# Editing an antibody Fv against a cAMP-dependent protein kinase

The starting design was an antibody Fv seated across strands and loops of a cAMP-dependent protein kinase from Hyphomicrobiales.

Target, possibly a single domain: MSIDSELTLLKRLGFFRCLPEEQLRLVVFGAERLTLREGRELFRENQPADSAFVLLGGQIDLYRQFGEEMRNVRALQTGEMIGELALVSKTKRPVSAVAVETSTVLRISRGVFRRILAEYPESARQIRHYLGKDLRALAQKLDAAIH

Starting design: VH: QVQLQQSGPGLVKPSGTLSLTCAVSGAKFSRYYYYSWVRQSPGRGLEWIGGINARGSADYSPSLKSRVTMSVDQPKNQFSLHLTSVTAADTAVYYCARGGSYFDYWGQGTLVTVSS VL: DIQLTQSPSSLSVSVGDRVTITCRASQAIDYYLAWYQQKPGKAPKLLLYAVSSLQSGVPSRFSGSGSGTDFTLTISSLQPEDFATYYCQHDNDDTFFGGGTKVEIK

Predicted complex (target, then binder):
């Protein structure tokens, strides 16, 4: 598994664009690589979330259970990150995720992520600002719809 | 709620075939789950026998794979275990279980005794 | 193959005690580690999954931690219903269980 390939993927994702390459390498270095056989769950709906995942290869489906039935929500796209808010706050998984073929993912834990940001307060501030902009944008759209 | 109900004979002769079936209620078979058999012999802990997905693709414990087959019956919402050429060493409580990576639902257990 | 070694194999403890059970893998493993409780004549019951995630309906006195080769189940204040045998489990291409830890009344 190439660190440079993983680094290239992360550079294009959300608030990771706020990190200098040096710090992003630390994120990739501290990340865990998982291989999931078909049927192996990545996480469960309502599970406390403590990590984000990036799909490196294969296929992972998101689903919810309705009574006796499992309903597909969507498939993750290769290179897509899911659960990134778990890196900065305590959340719960809104859906279940499962490999439907042999898949590889990068797991970034909140603990690893927080340790890196503790070394780099400027980056932590930029990420908080990035997330604050997203919340303000949502609030502005809501205000516009009301008025 | 999901329930697993086991059936099958509790006594098998040496050299015979152990056959058990697990019926699942409260959820249909899904490509999102793995359906497993686990046994527990006297004086030993838990031992995974094998698992099967809804499409019938199975993986078996290396120590047992020459003697074990599993199957699914999606219309009946059941899966089954067959273990051939049994000996006294195969005497155990057999459990079916469902989960992806963890077994969150278990059958009630069936004591299978291999005896003349 | 990965071996999971649990210690101790048994404990003699009192209600209210803090109980710590360890599971050591023969090589570093990922976070697919679970803990089960089993009472005599009953099927195992999932307590914790993904090292530290609490299964629904399980009391918060149960907690899990660890990484690499060393994993721990902790019961912060033992209750009468907690006398049981506890198993760790790791899922990979195959599934592996620890040998169990019996928690008995003193």
């Amino acid at each position: 598994m190439s660190i440079d390939s993983e680094l290239t993927l992360l550079k294009r994702l959300g608030f990771f664009r706020c990190l200098p390459e040096e710090q992003l390498r630390l994120v990739v270095f501290g990340a865990e690589r998982l291989t999931l056989r078909e049927g192996r769950e990545l996480f469960r709906e309502n599970q406390p979330a403590d990590s984000a995942f990036v799909l490196l290869g294969g296929q992972i489906d998101l689903y919810r259970q309705f009574g006796e039935e499992m309903r597909n929500v969507r498939a993750l796209q290769t290179g897509e990150m899911i659960g990134e808010l778990a890196l900065v706050s305590k959340t719960k998984r809104p859906v279940s995720a499962v490999a439907v073929e042999t898949s590889t993912v990068l797991r970034i834990s909140r603990g690893v992520f927080r340790r890196i940001l503790a070394e780099y307060p400027e980056s932590a501030r930029q990420i908080r600002h990035y997330l604050g902009k997203d919340l303000r944008a949502l609030a502005q759209k809501l205000d516009a719809a009301i008025h | 709620q999901v329930q697993l109900q086991q059936s099958g004979p509790g006594l098998v002769k040496p050299s015979g075939t152990l056959s058990l079936t697990c019926a699942v209620s409260g959820a249909k078979f899904s490509r999102y789950y793995y359906y497993s058999w686990v046994r527990q012999s006297p004086g030993r802990g838990l031992e995974w026998i094998g698992g099967i997905n809804a499409r019938g693709s199975a993986d078996y414990s290396p120590s047992l794979k020459s003697r074990v087959t599993m199957s699914v019956d999606q219309p009946k919402n059941q899966f089954s275990l067959h273990l051939t050429s049994v000996t006294a060493a195969d005497t155990a409580v057999y459990y079916c279980a469902r989960g992806g990576s963890y077994f969150d639902y278990w059958g009630q257990g069936t004591l299978v005794t291999v005896s003349s | 193959d990965i071996q999971l070694t649990q210690s101790p194999s048994s404990l003699s403890v009192s209600v209210g005690d803090r109980v710590t059970i360890t599971c050591r893998a023969s090589q570093a493993i990922d976070y697919y580690l679970a803990w089960y409780q089993q009472k005599p004549g009953k099927a195992p019951k999932l307590l914790l999954y993904a090292v530290s995630s609490l299964q629904s309906g399980v009391p918060s006195r149960f907690s899990g931690s660890g990484s690499g080769t060393d994993f721990t189940l902790t019961i912060s204040s033992l209750q009468p219903e907690d006398f049981a045998t506890y198993y760790c489990q790791h899922d990979n291409d195959d599934t592996f269980f620890g040998g169990g830890t019996k928690v008995e009344i003193k």

All structures and outcomes here were computed, with no affinity measurements behind them. Binder residues carry H: (heavy chain) or L: (light chain), target residues have no prefix, and numbering runs sequentially along each chain.

L:D91 formed salt bridges with R37 and R40 in a charged target loop, while L:Y31 and L:Y32 lay against nearby L34. H:D104 paired with R44, and L:Y49 rested on R44 and Q47. On another patch, H:Y32 hydrogen-bonded to D61 and N72 amid Y63, M70, V98 and V100. Each mutant was compared with the baseline, the best design up to that point.

## 1. H:Y32F and H:Y34W

These CDR-H1 edits were predicted to weaken binding. Lacking a hydroxyl, H:F32 lost the hydrogen bonds to D61 and N72, while the larger ring at H:34 met G39 instead of R37. The mutant could not separate the two effects.

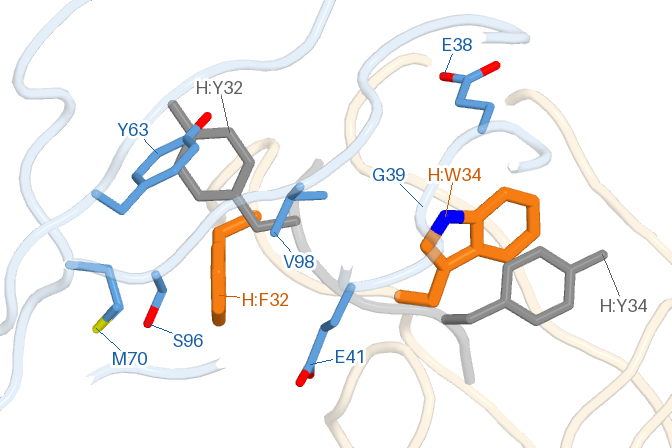
H:Y32F and H:Y34W near G39, Y63, M70 and V98, with old side chains gray, new ones orange and target residues blue. Only one of the repeated predictions is pictured each time, with dashes for its possible hydrogen bonds; the discussion ignores those that don't recur across predictions.

## 2. H:S101T

This CDR-H3 edit was predicted to be harmless, and was not kept. Serine had only grazed R40 and E41; threonine leaned on R40 and hydrogen-bonded to the E41 backbone. L:Y31 lost contact with L34, perhaps offsetting that gain.

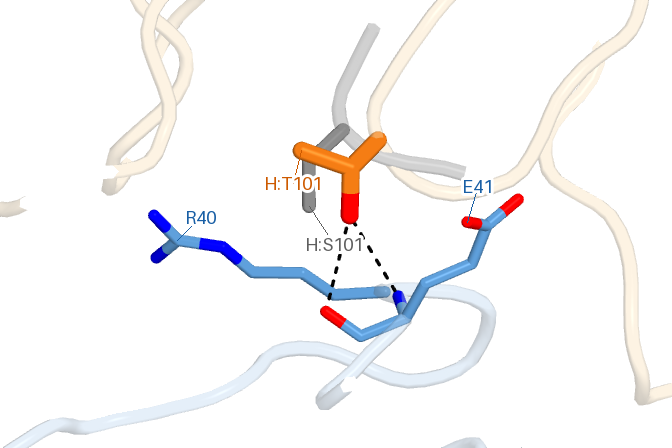
H:S101T beside R40 and E41.

## 3. H:D59H

H:D59H came out ahead in the prediction and entered the baseline. The CDR-H2 aspartate had brushed R37, whereas histidine made no lasting contact. Any benefit seemed indirect: the H:G100 backbone gained a hydrogen bond to E41, although L:D30 left L34.

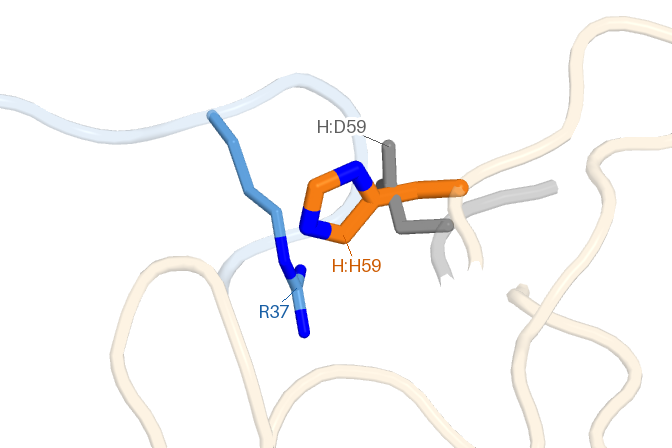
H:D59H with R37.

## 4. H:S101T, L:Y49R, L:S53N and L:N92Y

Together these edits were expected to reduce affinity. L:R49 paired with E41 but brought positive charge close to R44, a plausible penalty. H:T101 met R40, L:N53 met Q47, and L:Y92 added a backbone hydrogen bond to R40, while H:Y32 lost its bond to D61. No single edit could be blamed.

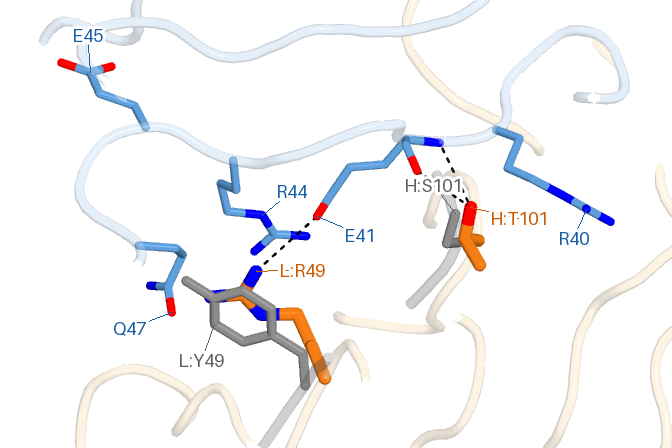
L:Y49R and H:S101T among R40, E41, R44 and Q47.

## 5. H:N53E

Predicted binding was about unchanged by H:N53E, and the baseline stood. The CDR-H2 asparagine had hydrogen-bonded to E38; glutamate, sharing that residue's charge, found no stable partner. New contacts from H:K28 to E68 and H:S30 to M70 may have compensated.

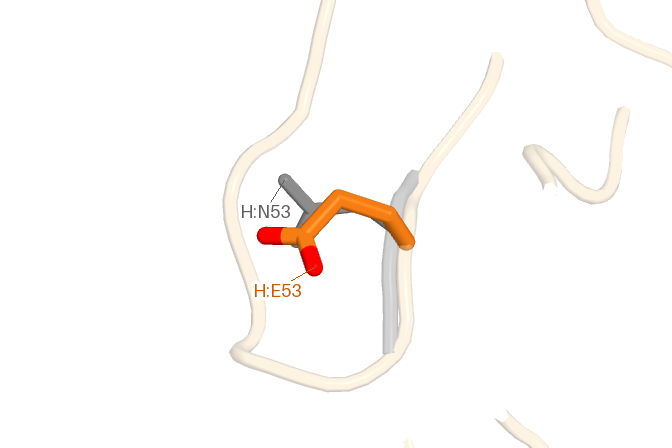
H:N53E, with the old binder laid onto the new pose and no target residue near enough to draw.

## 6. H:R55N and L:D93A

This pair came out level in the prediction and was set aside. H:N55 gave up arginine's salt bridge to E38, and L:A93 lost a backbone hydrogen bond to R37. Both target residues found other partners, H:S57 and H:G100 respectively, which may have covered the losses.

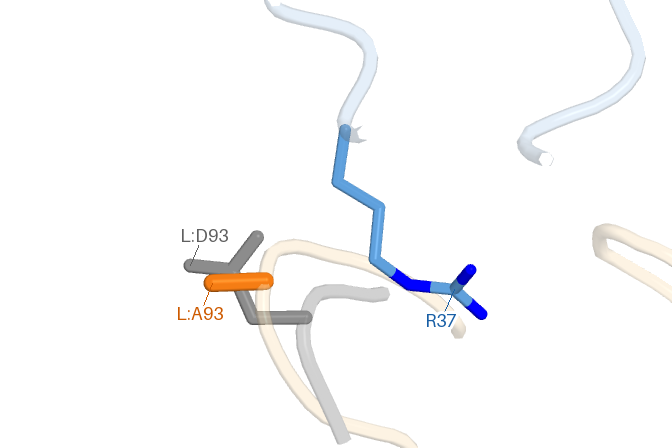
L:D93A next to R37.

## 7. L:N92W

Tryptophan at this CDR-L3 position was predicted to diminish binding. It kept the backbone hydrogen bond to R37, added another to R40, and lay against T35 and R40. However, H:S101 and H:Y102 lost contacts with E41, suggesting that its bulk disturbed the seating of CDR-H3.

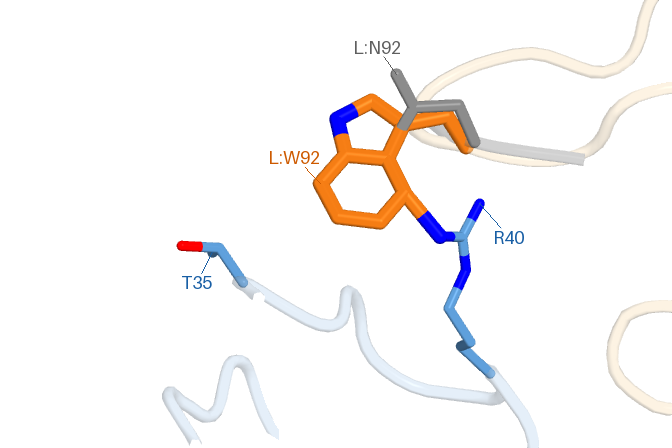
L:N92W beside T35 and R40.

## 8. L:D91N

L:D91N was predicted to be harmless, but was not carried forward. The neutral amide surrendered the salt bridges to R37 and R40, while the backbone still bonded to R40. Nearby L:D93 took over the pairing with R37, apparently supplying the missing charge.

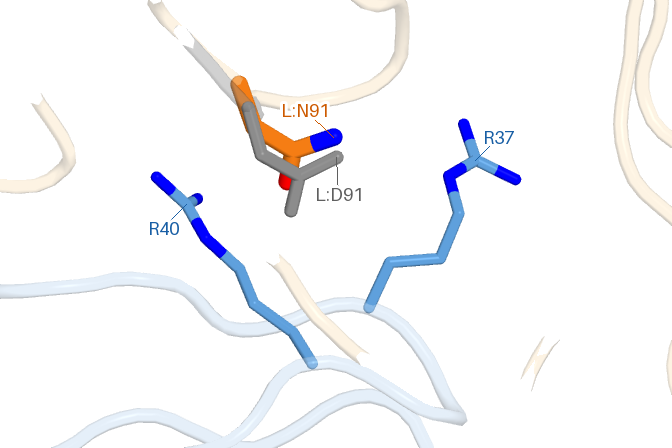
L:D91N with R37 and R40.

## 9. H:G100N and L:Y32F

These edits were predicted to strengthen binding, and both were kept. H:N100 rested against E41, replacing glycine's backbone hydrogen bond. L:F32 lost tyrosine's bond to the E41 backbone but stayed on R40 and E41 and reached L36, a suitable neighbor for a nonpolar ring. Neither edit could be credited alone.

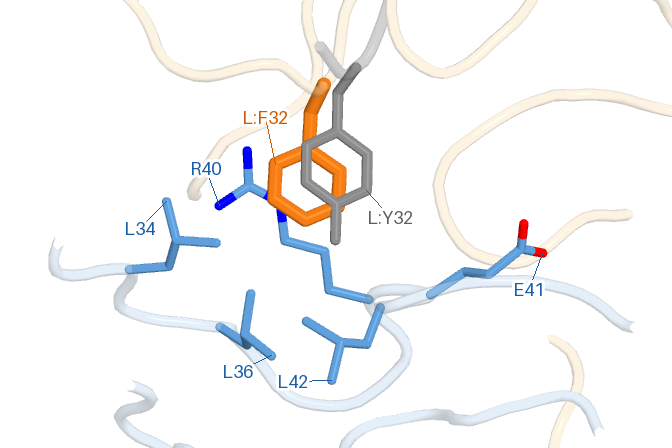
L:Y32F among L34, L36, R40 and E41.

## 10. H:Y34W

On its own, H:Y34W was expected to enhance affinity, and it joined the baseline. Tyrosine had skimmed R37 and E38; the broader indole covered E38 and G39, where glycine leaves the backbone accessible. H:N100 also shifted from E41 to G39. This cast suspicion on H:Y32F in mutant 1, although the background had since changed.

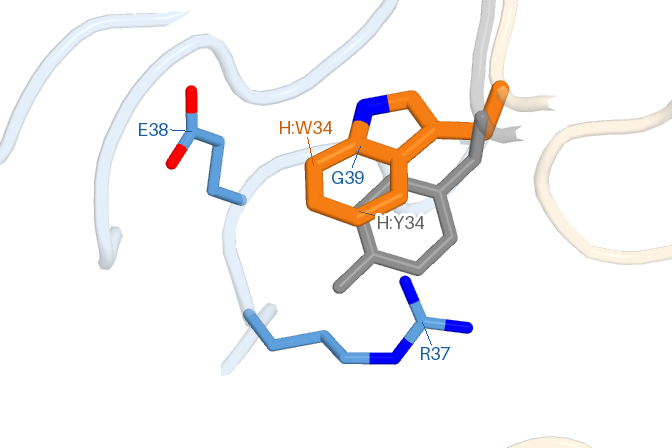
H:Y34W alongside R37, E38 and G39.

## 11. H:N100M and H:S101D

This CDR-H3 pair fell far behind in the prediction. The old residues had hydrogen-bonded to R37 and the backbones of G39 and E41. The mutant could not be placed reliably, so its contacts were unknown. Possibly methionine could not replace the amide's bonding, or aspartate was repelled by E41.

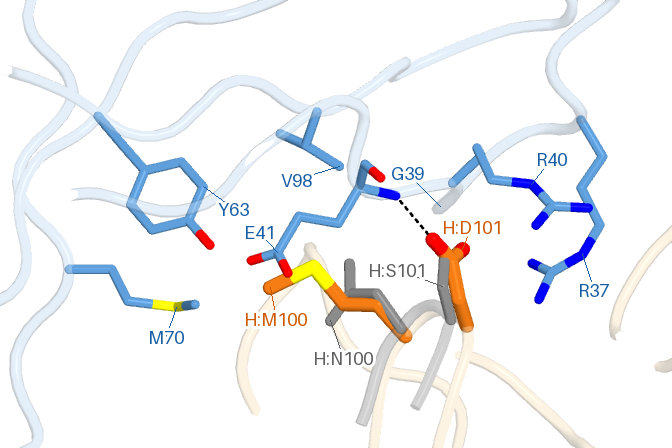
H:N100M and H:S101D with R37, G39, R40 and E41.

## 12. H:R31G

Removing this CDR-H1 side chain left predicted affinity much the same, and arginine stayed. Glycine lost the salt bridge to D61 and only grazed Y63. Neighboring H:Y32 exchanged its bonds to D61 and N72 for contacts with E41 and M70, suggesting an adaptable loop.

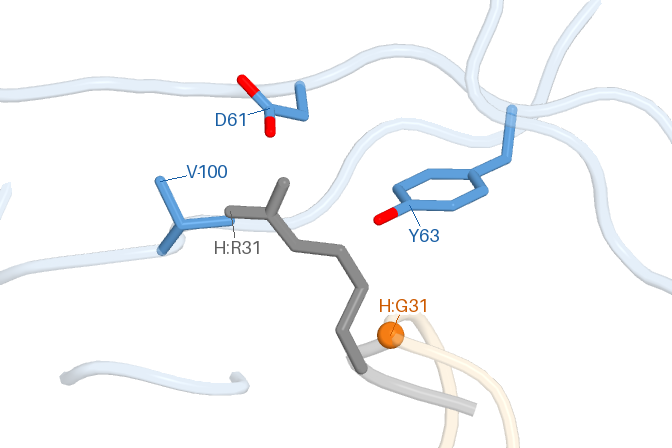
H:R31G near D61, Y63 and V100.

## 13. L:D91E

The longer acid was predicted to be neutral for binding and was not adopted. Glutamate preserved the salt bridges to R37 and R40 and added packing against R40, while L:N92 lost its backbone bond to R37. Either length seemed to fit.

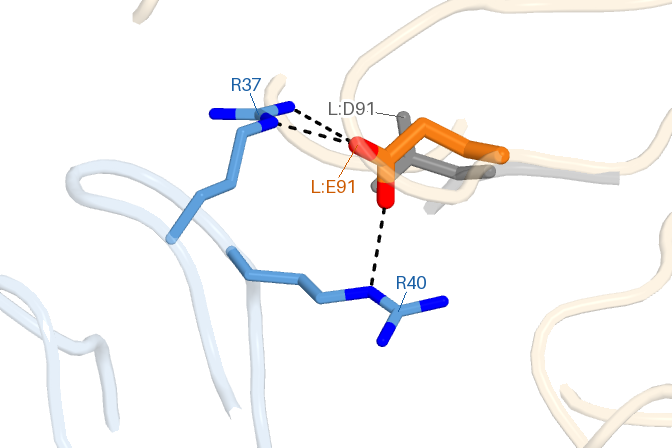
L:D91E beside R37 and R40.

## 14. H:R31G, H:D104E, L:Y49M and L:N92Y

This combination was predicted to weaken binding greatly. H:E104 still paired with R44, and L:M49 still covered R44 and Q47. H:G31 lost D61, H:Y32 again released D61 and N72, and L:Y92 lost the backbone bond to R37. Loosening both patches together may have been costly, but no edit was isolated as the cause.

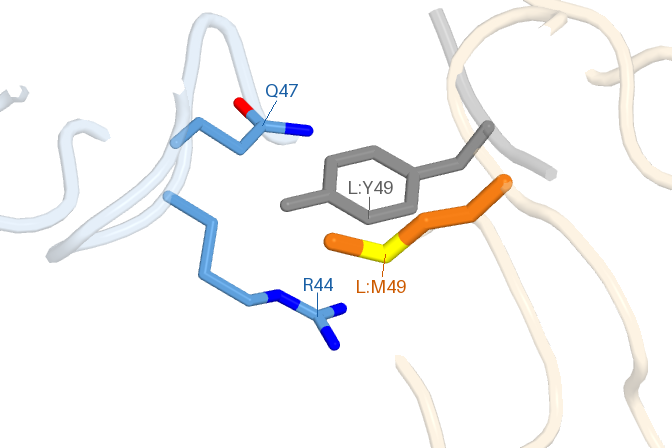
L:Y49M against R44 and Q47.

## 15. H:Y33L, H:S101T, L:D30A and L:D94H

These edits were predicted to boost binding, and all entered the baseline. H:L33 retained contact with M70, and H:T101 added packing on R40 while keeping its bond to the E41 backbone. L:A30 gave up a salt bridge to R40 and most contact with L34, which L:F32 now reached. Position L:94 had no steady partner before or after. These exchanges did not clearly explain the gain.

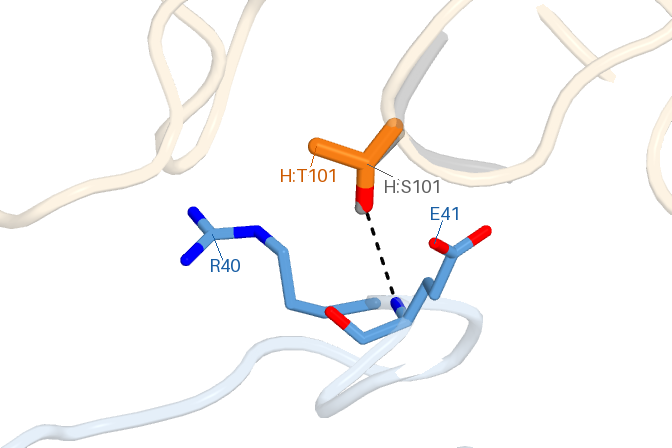
H:S101T with R40 and E41.

## 16. H:G26L, H:T101V, L:A30I and L:Y49A

This set was predicted to be harmful. H:V101 matched threonine's shape but lacked the hydroxyl to bond with E41, and L:A49 abandoned tyrosine's packing on R44 and Q47. Those losses may have outweighed the closer fit of L:I30 against E32 and L34. Position H:26 remained marginal, near E68.

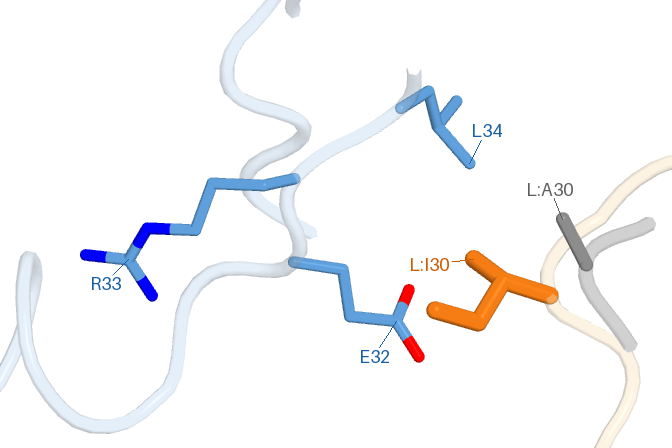
L:A30I beside E32, R33 and L34.

## 17. H:Y32L

Leucine came out even in the prediction, so tyrosine remained. H:L32 lost the hydrogen bonds to D61 and N72 yet still nestled against D61, Y63 and V98. Filling this patch apparently mattered more than bonding to it, so the missing hydroxyl alone was an unconvincing explanation for mutant 1.

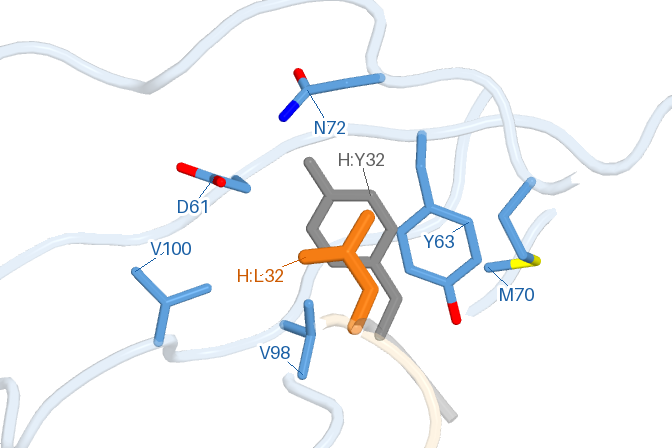
H:Y32L among D61, Y63, N72 and V98.

## The final design

Mutant 15 was the best overall, far ahead of the start in the prediction. It carried H:Y33L, H:Y34W, H:D59H, H:G100N, H:S101T, L:D30A, L:Y32F and L:D94H.

Final sequences: VH: QVQLQQSGPGLVKPSGTLSLTCAVSGAKFSRYLWYSWVRQSPGRGLEWIGGINARGSAHYSPSLKSRVTMSVDQPKNQFSLHLTSVTAADTAVYYCARGNTYFDYWGQGTLVTVSS VL: DIQLTQSPSSLSVSVGDRVTITCRASQAIAYFLAWYQQKPGKAPKLLLYAVSSLQSGVPSRFSGSGSGTDFTLTISSLQPEDFATYYCQHDNDHTFFGGGTKVEIK

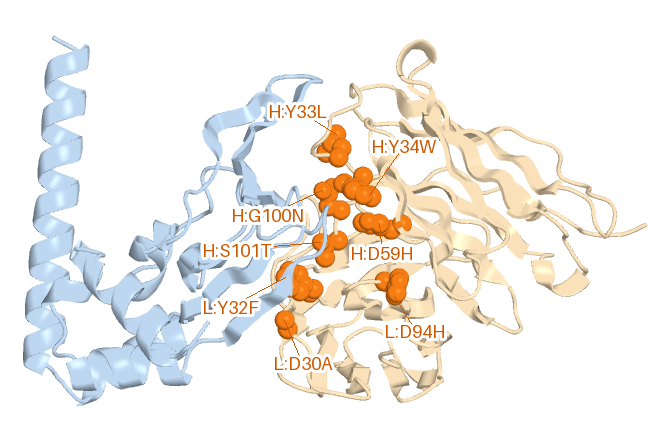
The final complex, with the target pale blue, the binder pale orange and side chains that differ from the start as orange spheres.

## What this target wants

The predictions favored a close fit around the loop from R37 to E41: tryptophan at H:34 over E38 and G39, and small polar side chains at H:100 and H:101 bonding to the target backbone. Histidine was preferred to aspartate at H:59, which ended up against E38. An acid at L:91 paired with R37 and R40, although asparagine was tolerated with L:D93 nearby.

Around that loop, the favored designs kept aromatic rings at L:31 and L:32 near L34, an acid at H:104 facing R44, and tyrosine at L:49 over R44 and Q47. At H:32, either tyrosine or leucine served to cover Y63 and V98.

The predictions disfavored bulky aromatics at L:92, despite the contacts they sometimes added. On the weaker evidence of combined edits, they also argued against replacing L:Y49, especially with a positive charge beside R44, and against methionine at H:100 or aspartate or valine at H:101.